A phenylalanine on a β-strand marks this site on U6 snRNA-associated Sm-like protein LSm3, a subunit of the eukaryotic LSm rings that bind RNA. This series compared variants of a 121-residue nanobody directed at the surface around it.

Target sequence: MADEVEQPPSTNTVEEPLDLIRLSLDERIYVKMRNDRELRGRLHAYDQHLNMILGDVEETVTTVEIDEETYEELYKSTKRNIPMLFVRGDGVVLVAPPLRVG

Starting nanobody: EVQLVESGGGLVQPGGSLRLSCAASGFTDRIRAMAWYRQAPGKGRELVAGIFSSGVTHYADSVKGRFTISRDNAKNTLYLQMNSLRPEDTAVYYCAAAVDDGSDGASFDHWGQGTLVTVSS

Predicted structure:
Amino acid sequence: MADEVEQPPSTNTVEEPLDLIRLSLDERIYVKMRNDRELRGRLHAYDQHLNMILGDVEETVTTVEIDEETYEELYKSTKRNIPMLFVRGDGVVLVAPPLRVG
Amino acid sequence: EVQLVESGGGLVQPGGSLRLSCAASGFTDRIRAMAWYRQAPGKGRELVAGIFSSGVTHYADSVKGRFTISRDNAKNTLYLQMNSLRPEDTAVYYCAAAVDDGSDGASFDHWGQGTLVTVSS
Repeated sequence: MADEVEQPPSTNTVEEPLDLIRLSLDERIYVKMRNDRELRGRLHAYDQHLNMILGDVEETVTTVEIDEETYEELYKSTKRNIPMLFVRGDGVVLVAPPLRVG
Repeated sequence: EVQLVESGGGLVQPGGSLRLSCAASGFTDRIRAMAWYRQAPGKGRELVAGIFSSGVTHYADSVKGRFTISRDNAKNTLYLQMNSLRPEDTAVYYCAAAVDDGSDGASFDHWGQGTLVTVSS
């Protein structure tokens, strides 16, 4: 923090998310991506840009379809397992440690 | 395209050392992370060590303090220095790369053919 105090405001924002992620190292972690893609996996590695290597990943992709007859919103989820996944940090919306939620 | 070729495997006594190399060729500037995996007979592949393009490293608990991953960017070569080898380190070791294709993530889908390391007592 002190070494970065003369940096742009982004240093505070980055350090708080990185502290949370560091606590999740070698634990299961939840990652929400920008494109309605959710990841649950073991956090193997990360860097200061939130790039991550996740293992034993369960990926959930949710899409919304409109029923042309009823005009109802239909939510469909596709799940797949990915043994090892590199995650781009600039696509991450939310990171949560292994929580009671899940 | 990215191509990966491993070398440096062999037979070694417990307590010995080996250095594995993985030469990367092709459009290597799109590599975002590289890793060493290993697979013992009849078992699944497990992550041994990884390195981001930023230089940040990660190690499996079973190899921390004994193995060192590094990358020589001038030679596009990934290394795994393995010290204090144990019989349980016996496996085929694979070099793998996650190559950025413009998406928010990439599977490790670029793999070498593997190099056998045998540690026998």

All structures and binding outcomes here were predicted by computer, and none was measured. Residues are numbered sequentially along each chain, without an antibody numbering scheme.

In the starting model that phenylalanine, target Phe86, lay against binder Arg32, Ala33, Phe52 and Ala98, while its backbone formed a hydrogen bond with that of binder Ala106. Each trial made one swap in the working design, meaning the best variant so far.

## Trial 1: Ser107

After swapping serine 107 to methionine, the complex was predicted to be about equally stable, and the working design stayed unchanged. This CDR3 serine had only grazed target Ile82, Met84 and Leu85, whereas methionine settled against Ile82 and Leu85. The closer nonpolar contact looked sensible but brought no clear gain.

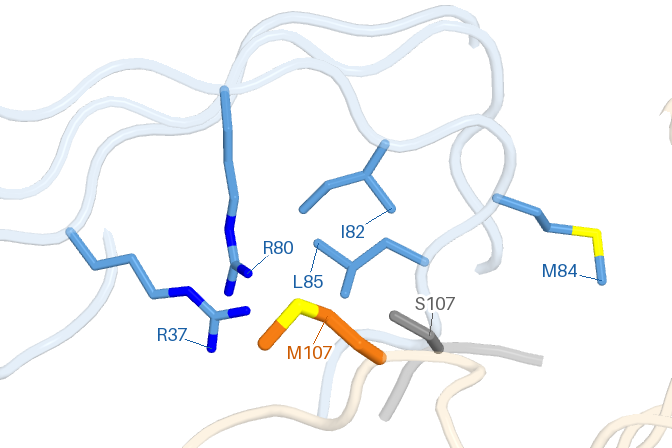
Serine 107 to methionine, with the old side chain gray, the new one orange and target residues, including Ile82, Met84 and Leu85, blue. Dashes in these pictures mark polar contacts in a single prediction; the description keeps to bonds found in a majority of the models.

## Trial 2: Asp104

The aspartate 104 to glycine variant was predicted to bind worse than the working design and was dropped. In CDR3, Asp104 had rested on target Met33 and shared a backbone hydrogen bond with target Arg88, despite sitting near the like charge of target Asp90. The glycine variant could not be placed reliably. Glycine can make the same backbone bond, so the loss may reflect a floppier loop or the missing side-chain packing.

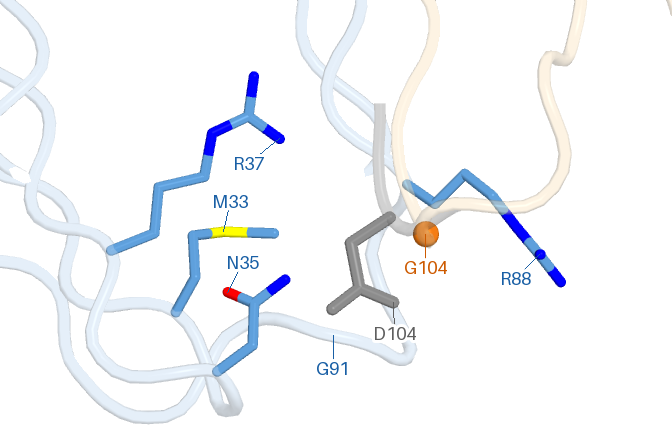
Aspartate 104 to glycine, with target Met33, Asn35 and Arg88.

## Trial 3: Ser103

Changing serine 103 to threonine was neutral for predicted binding, so serine stayed. At this CDR3 position, a glancing contact with target Arg88 became a backbone hydrogen bond. Such a bond may be worth little where water can serve as a partner just as well.

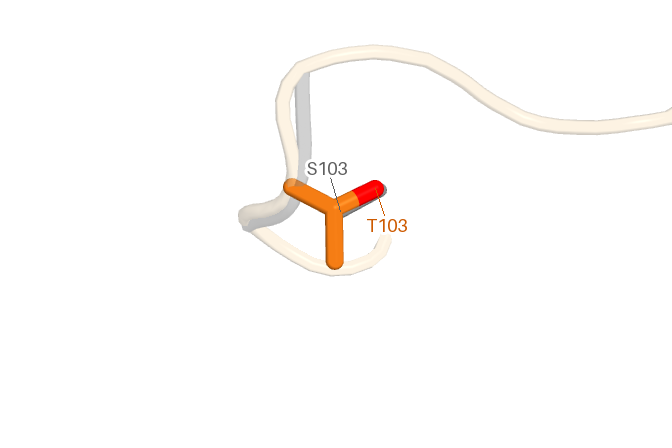
Serine 103 to threonine, with no target residue close enough to draw.

## Trial 4: Asp104

Swapping aspartate 104 to isoleucine left an about equally good binder in the prediction, and the swap was not kept. Isoleucine lay against target Arg34 and Gly91, giving up the Met33 contact and Arg88 bond but also removing the negative charge near target Asp90. Read alongside glycine, this suggests that having a side chain here mattered more than having an acidic one.

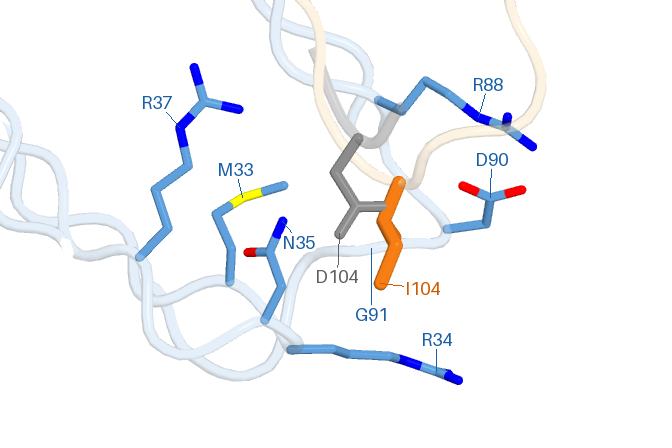
Aspartate 104 to isoleucine, with target Met33, Arg34, Arg88, Asp90 and Gly91.

## Trial 5: His58

Following histidine 58 to leucine, the modelled complex was about as stable as before, so histidine remained. This CDR2 residue had touched target His44 and Ala45 and hydrogen-bonded to the His44 backbone. Leucine lost the bond, kept both neighbours and reached target Ile53. The added nonpolar contact plausibly paid for the lost polar one.

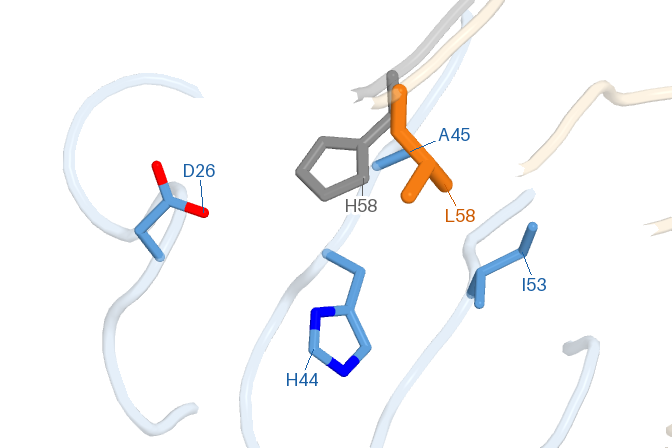
Histidine 58 to leucine, with target His44, Ala45 and Ile53.

## Trial 6: Ala98

The alanine 98 to methionine variant was a worse predicted binder and was set aside. The methyl group of Ala98, near the base of CDR3, had sat against target Phe86. Methionine gave no dependable structure to inspect, but a longer side chain probably lacked room beside that ring.

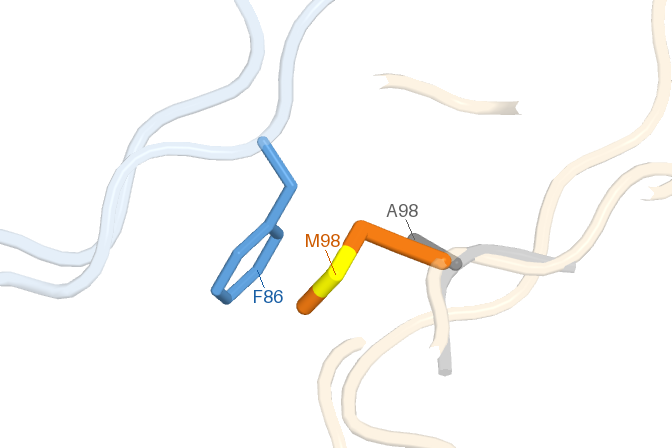
Alanine 98 to methionine, with target Phe86.

## Trial 7: His58

Changing histidine 58 to lysine hurt predicted binding severely, and histidine stayed. No trustworthy arrangement of the complex emerged. Since leucine had been tolerated, losing the hydrogen bond to target His44 seems an insufficient explanation. A likelier cost was placing a charged amine, which prefers water, by the nonpolar target residues Ala45 and Ile53.

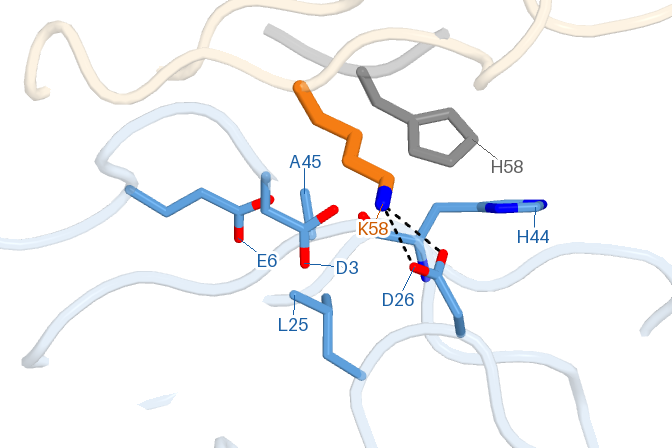
Histidine 58 to lysine, with target Asp26, His44 and Ala45.

## Trial 8: Gly105

Swapping glycine 105 to threonine made the nanobody a stronger predicted binder, and this became the working design. The CDR3 glycine had merely skimmed target Arg37 and the stretch from Leu85 to Arg88. Threonine hydrogen-bonded to Arg37 and fitted against Arg37, Leu85 and Val87. Its hydroxyl and methyl groups apparently suited this partly polar, partly greasy spot.

Its neighbours gained too: binder Asp104 formed a hydrogen bond to target Asn35 and touched target Gly91, while binder Ala106 closed onto target Phe86. Threonine restricts the backbone more than glycine does, which may have steadied the loop.

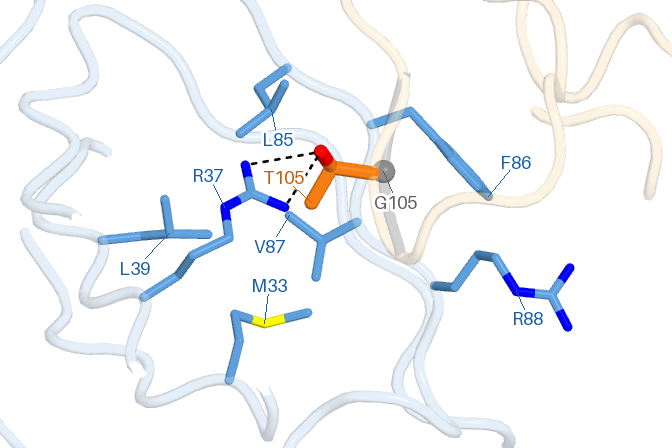
Glycine 105 to threonine, with target Arg37, Leu85 and Val87.

## Trial 9: Val56

With valine 56 to isoleucine, the computed stability of the complex was essentially unchanged, and valine was retained. Both side chains leaned on target Asp47 from CDR2, and the extra carbon found no new partner.

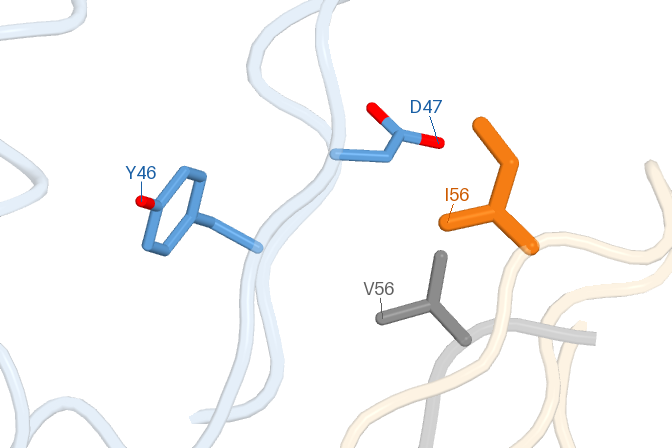
Valine 56 to isoleucine, with target Tyr46 and Asp47.

## Trial 10: Ser103

The serine 103 to glutamate variant was predicted to bind about as well as the working design and was not adopted. Despite its opposite charge, glutamate only brushed target Arg88, as serine had. Elsewhere, binder Phe52 lost contact with target Asp47, and binder Asp104 lost its bond to target Asn35, suggesting that neither interaction was essential.

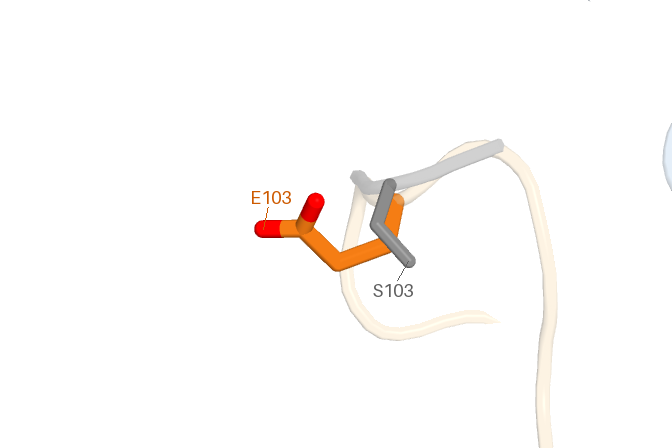
Serine 103 to glutamate, with no target residue near enough to show.

## Trial 11: Ser103

Changing serine 103 to glutamine made little difference to predicted binding, so serine stayed again. Glutamine also made only faint contact with target Arg88. With three polar replacements behaving alike, this side chain appeared to lie at the fringe of the interface.

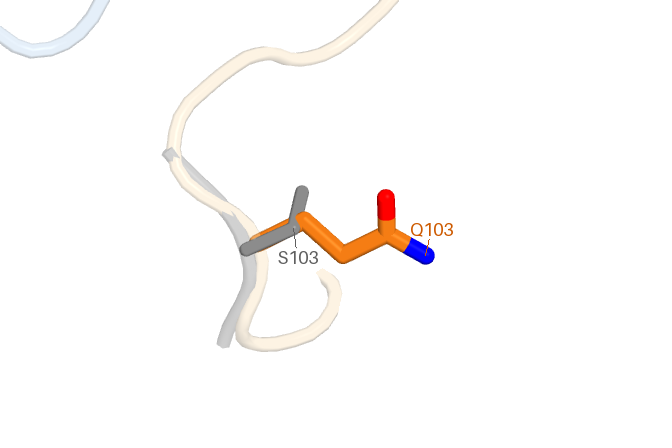
Serine 103 to glutamine, with no target residue within drawing range.

## Trial 12: Phe52

Swapping phenylalanine 52 to methionine gave a stronger binder in the model and was carried forward alongside Thr105. From CDR2, the phenylalanine had contacted target Ala45, Tyr46, Asp47, Asn51, Met52, Ile53 and Phe86. The binder's new methionine kept all but Asp47, while binder His58 slipped off target Ala45. These contacts alone do not explain the gain. Perhaps a flexible chain fitted this crowded patch with less strain than a rigid ring.

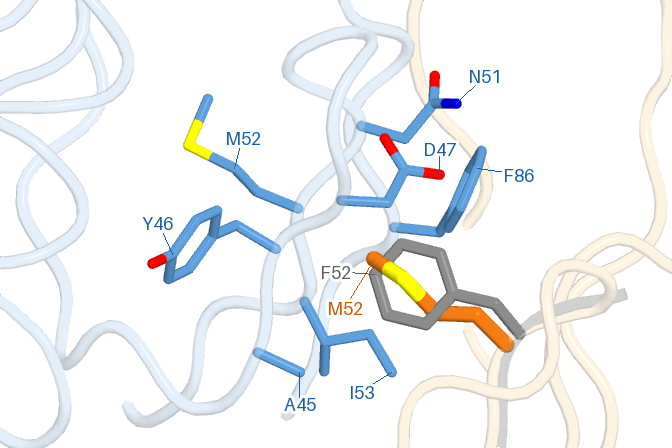
Binder phenylalanine 52 to methionine, with target Tyr46, Asn51, Met52, Ile53 and Phe86.

## Trial 13: Ala33

Following alanine 33 to leucine, the complex was predicted to be less stable, so alanine stayed. In the working design, this CDR1 alanine touched target Ile53, and leucine reached target Phe86 as well. However, binder Leu47 lost contact with target His44, and binder Asp100 lost its salt bridge to target Arg88. Binder Asp104 also no longer sat near the like charge of target Asp90, but any relief was evidently too small. The added bulk may have nudged the whole nanobody out of position.

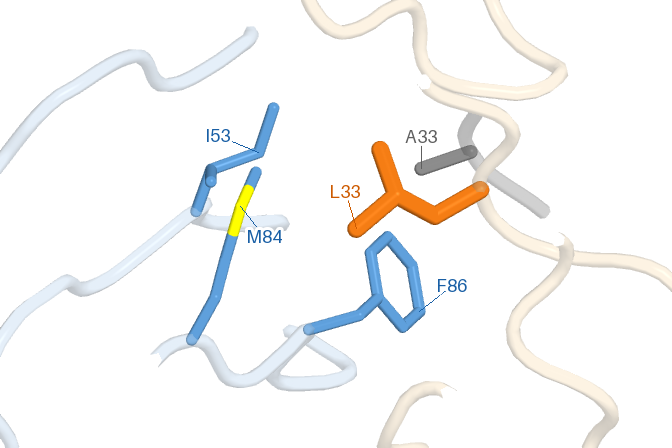
Alanine 33 to leucine, with target Ile53, Met84 and Phe86.

## Trial 14: Asp100

The aspartate 100 to tyrosine variant roughly matched the working design in predicted binding and was not kept. The CDR3 aspartate had formed a salt bridge with target Arg88, and tyrosine lay against the same arginine. Aromatic rings can pair favorably with arginine, so one interaction may have replaced another of similar worth.

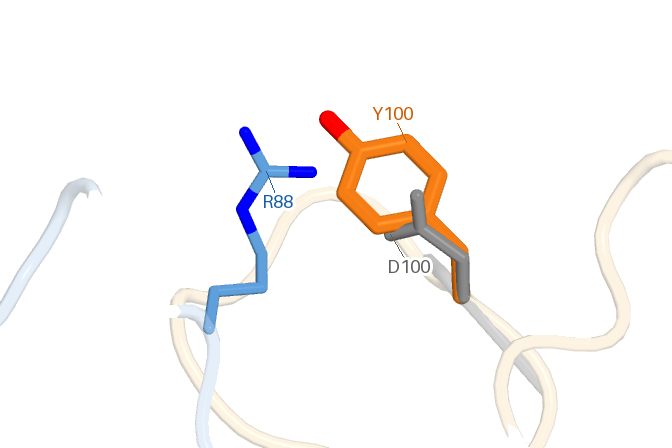
Aspartate 100 to tyrosine, with target Arg88.

## Trial 15: Ala98

Changing alanine 98 to tryptophan greatly weakened predicted binding, and the swap was discarded. Alanine was by now only lightly touching target Phe86, and the tryptophan variant had no reliable placement. Together with methionine's milder loss, this points to a size limit. A light contact need not mean that there is space to fill.

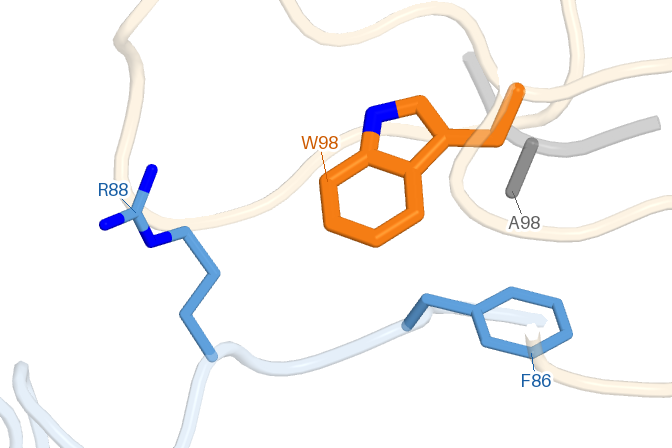
Alanine 98 to tryptophan, with target Phe86 and Arg88.

## Trial 16: His58

Swapping histidine 58 to phenylalanine left the nanobody a stronger predicted binder, and it became the working design. Histidine had been resting on target His44 and hydrogen-bonding to it. Phenylalanine gave up that bonding and covered target His44, Ala45 and Ile53. Leucine had reached the same residues without a gain, so a broad, flat ring may fit better, although leucine was tried in an earlier working design.

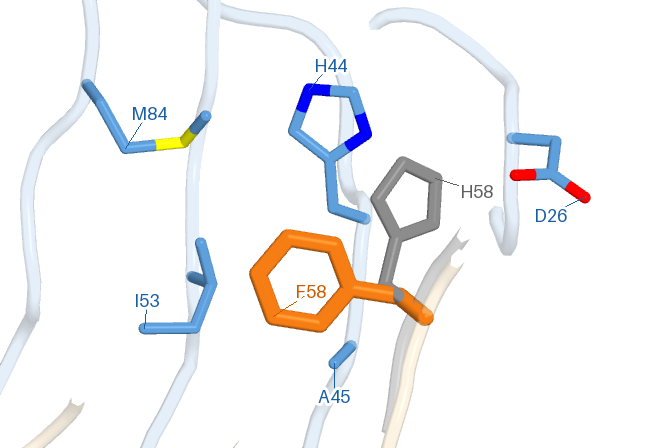
Histidine 58 to phenylalanine, with target His44, Ala45 and Ile53.

## The resulting design

The best design combined glycine 105 to threonine, phenylalanine 52 to methionine and histidine 58 to phenylalanine. It was predicted to bind far better than the start, and its interface was modelled with confidence.

Final nanobody: EVQLVESGGGLVQPGGSLRLSCAASGFTDRIRAMAWYRQAPGKGRELVAGIMSSGVTFYADSVKGRFTISRDNAKNTLYLQMNSLRPEDTAVYYCAAAVDDGSDTASFDHWGQGTLVTVSS

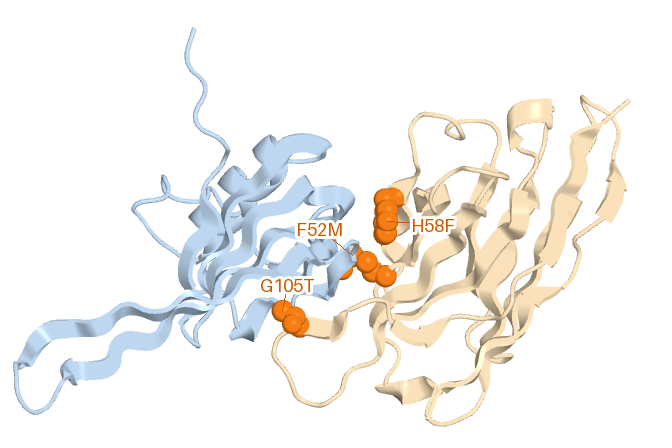
The final complex, with the target pale blue, the binder pale orange and the side chains that differ from the start as orange spheres.

## What LSm3 wants from a binder

The predictions favor nonpolar CDR2 side chains over target Ala45 and Ile53, with a flexible methionine at binder position 52 and an aromatic phenylalanine at 58. In CDR3 they favor threonine at 105, which can hydrogen-bond to target Arg37 while touching target Leu85 and Val87. On either side of it, binder residues 104 and 106 paired backbone to backbone with target Arg88 and Phe86. Binder Tyr37, Leu47 and Phe108 covered target Met84, though no trial tested them.

Other binder positions were more forgiving: 56, 103 and 107 accepted the swaps tried, 100 took aspartate or tyrosine against target Arg88, and 104 took aspartate or isoleucine. The predictions argue against lysine at 58, glycine at 104 and added bulk at 33 or 98, where small alanines appear to leave the room that target Phe86 needs.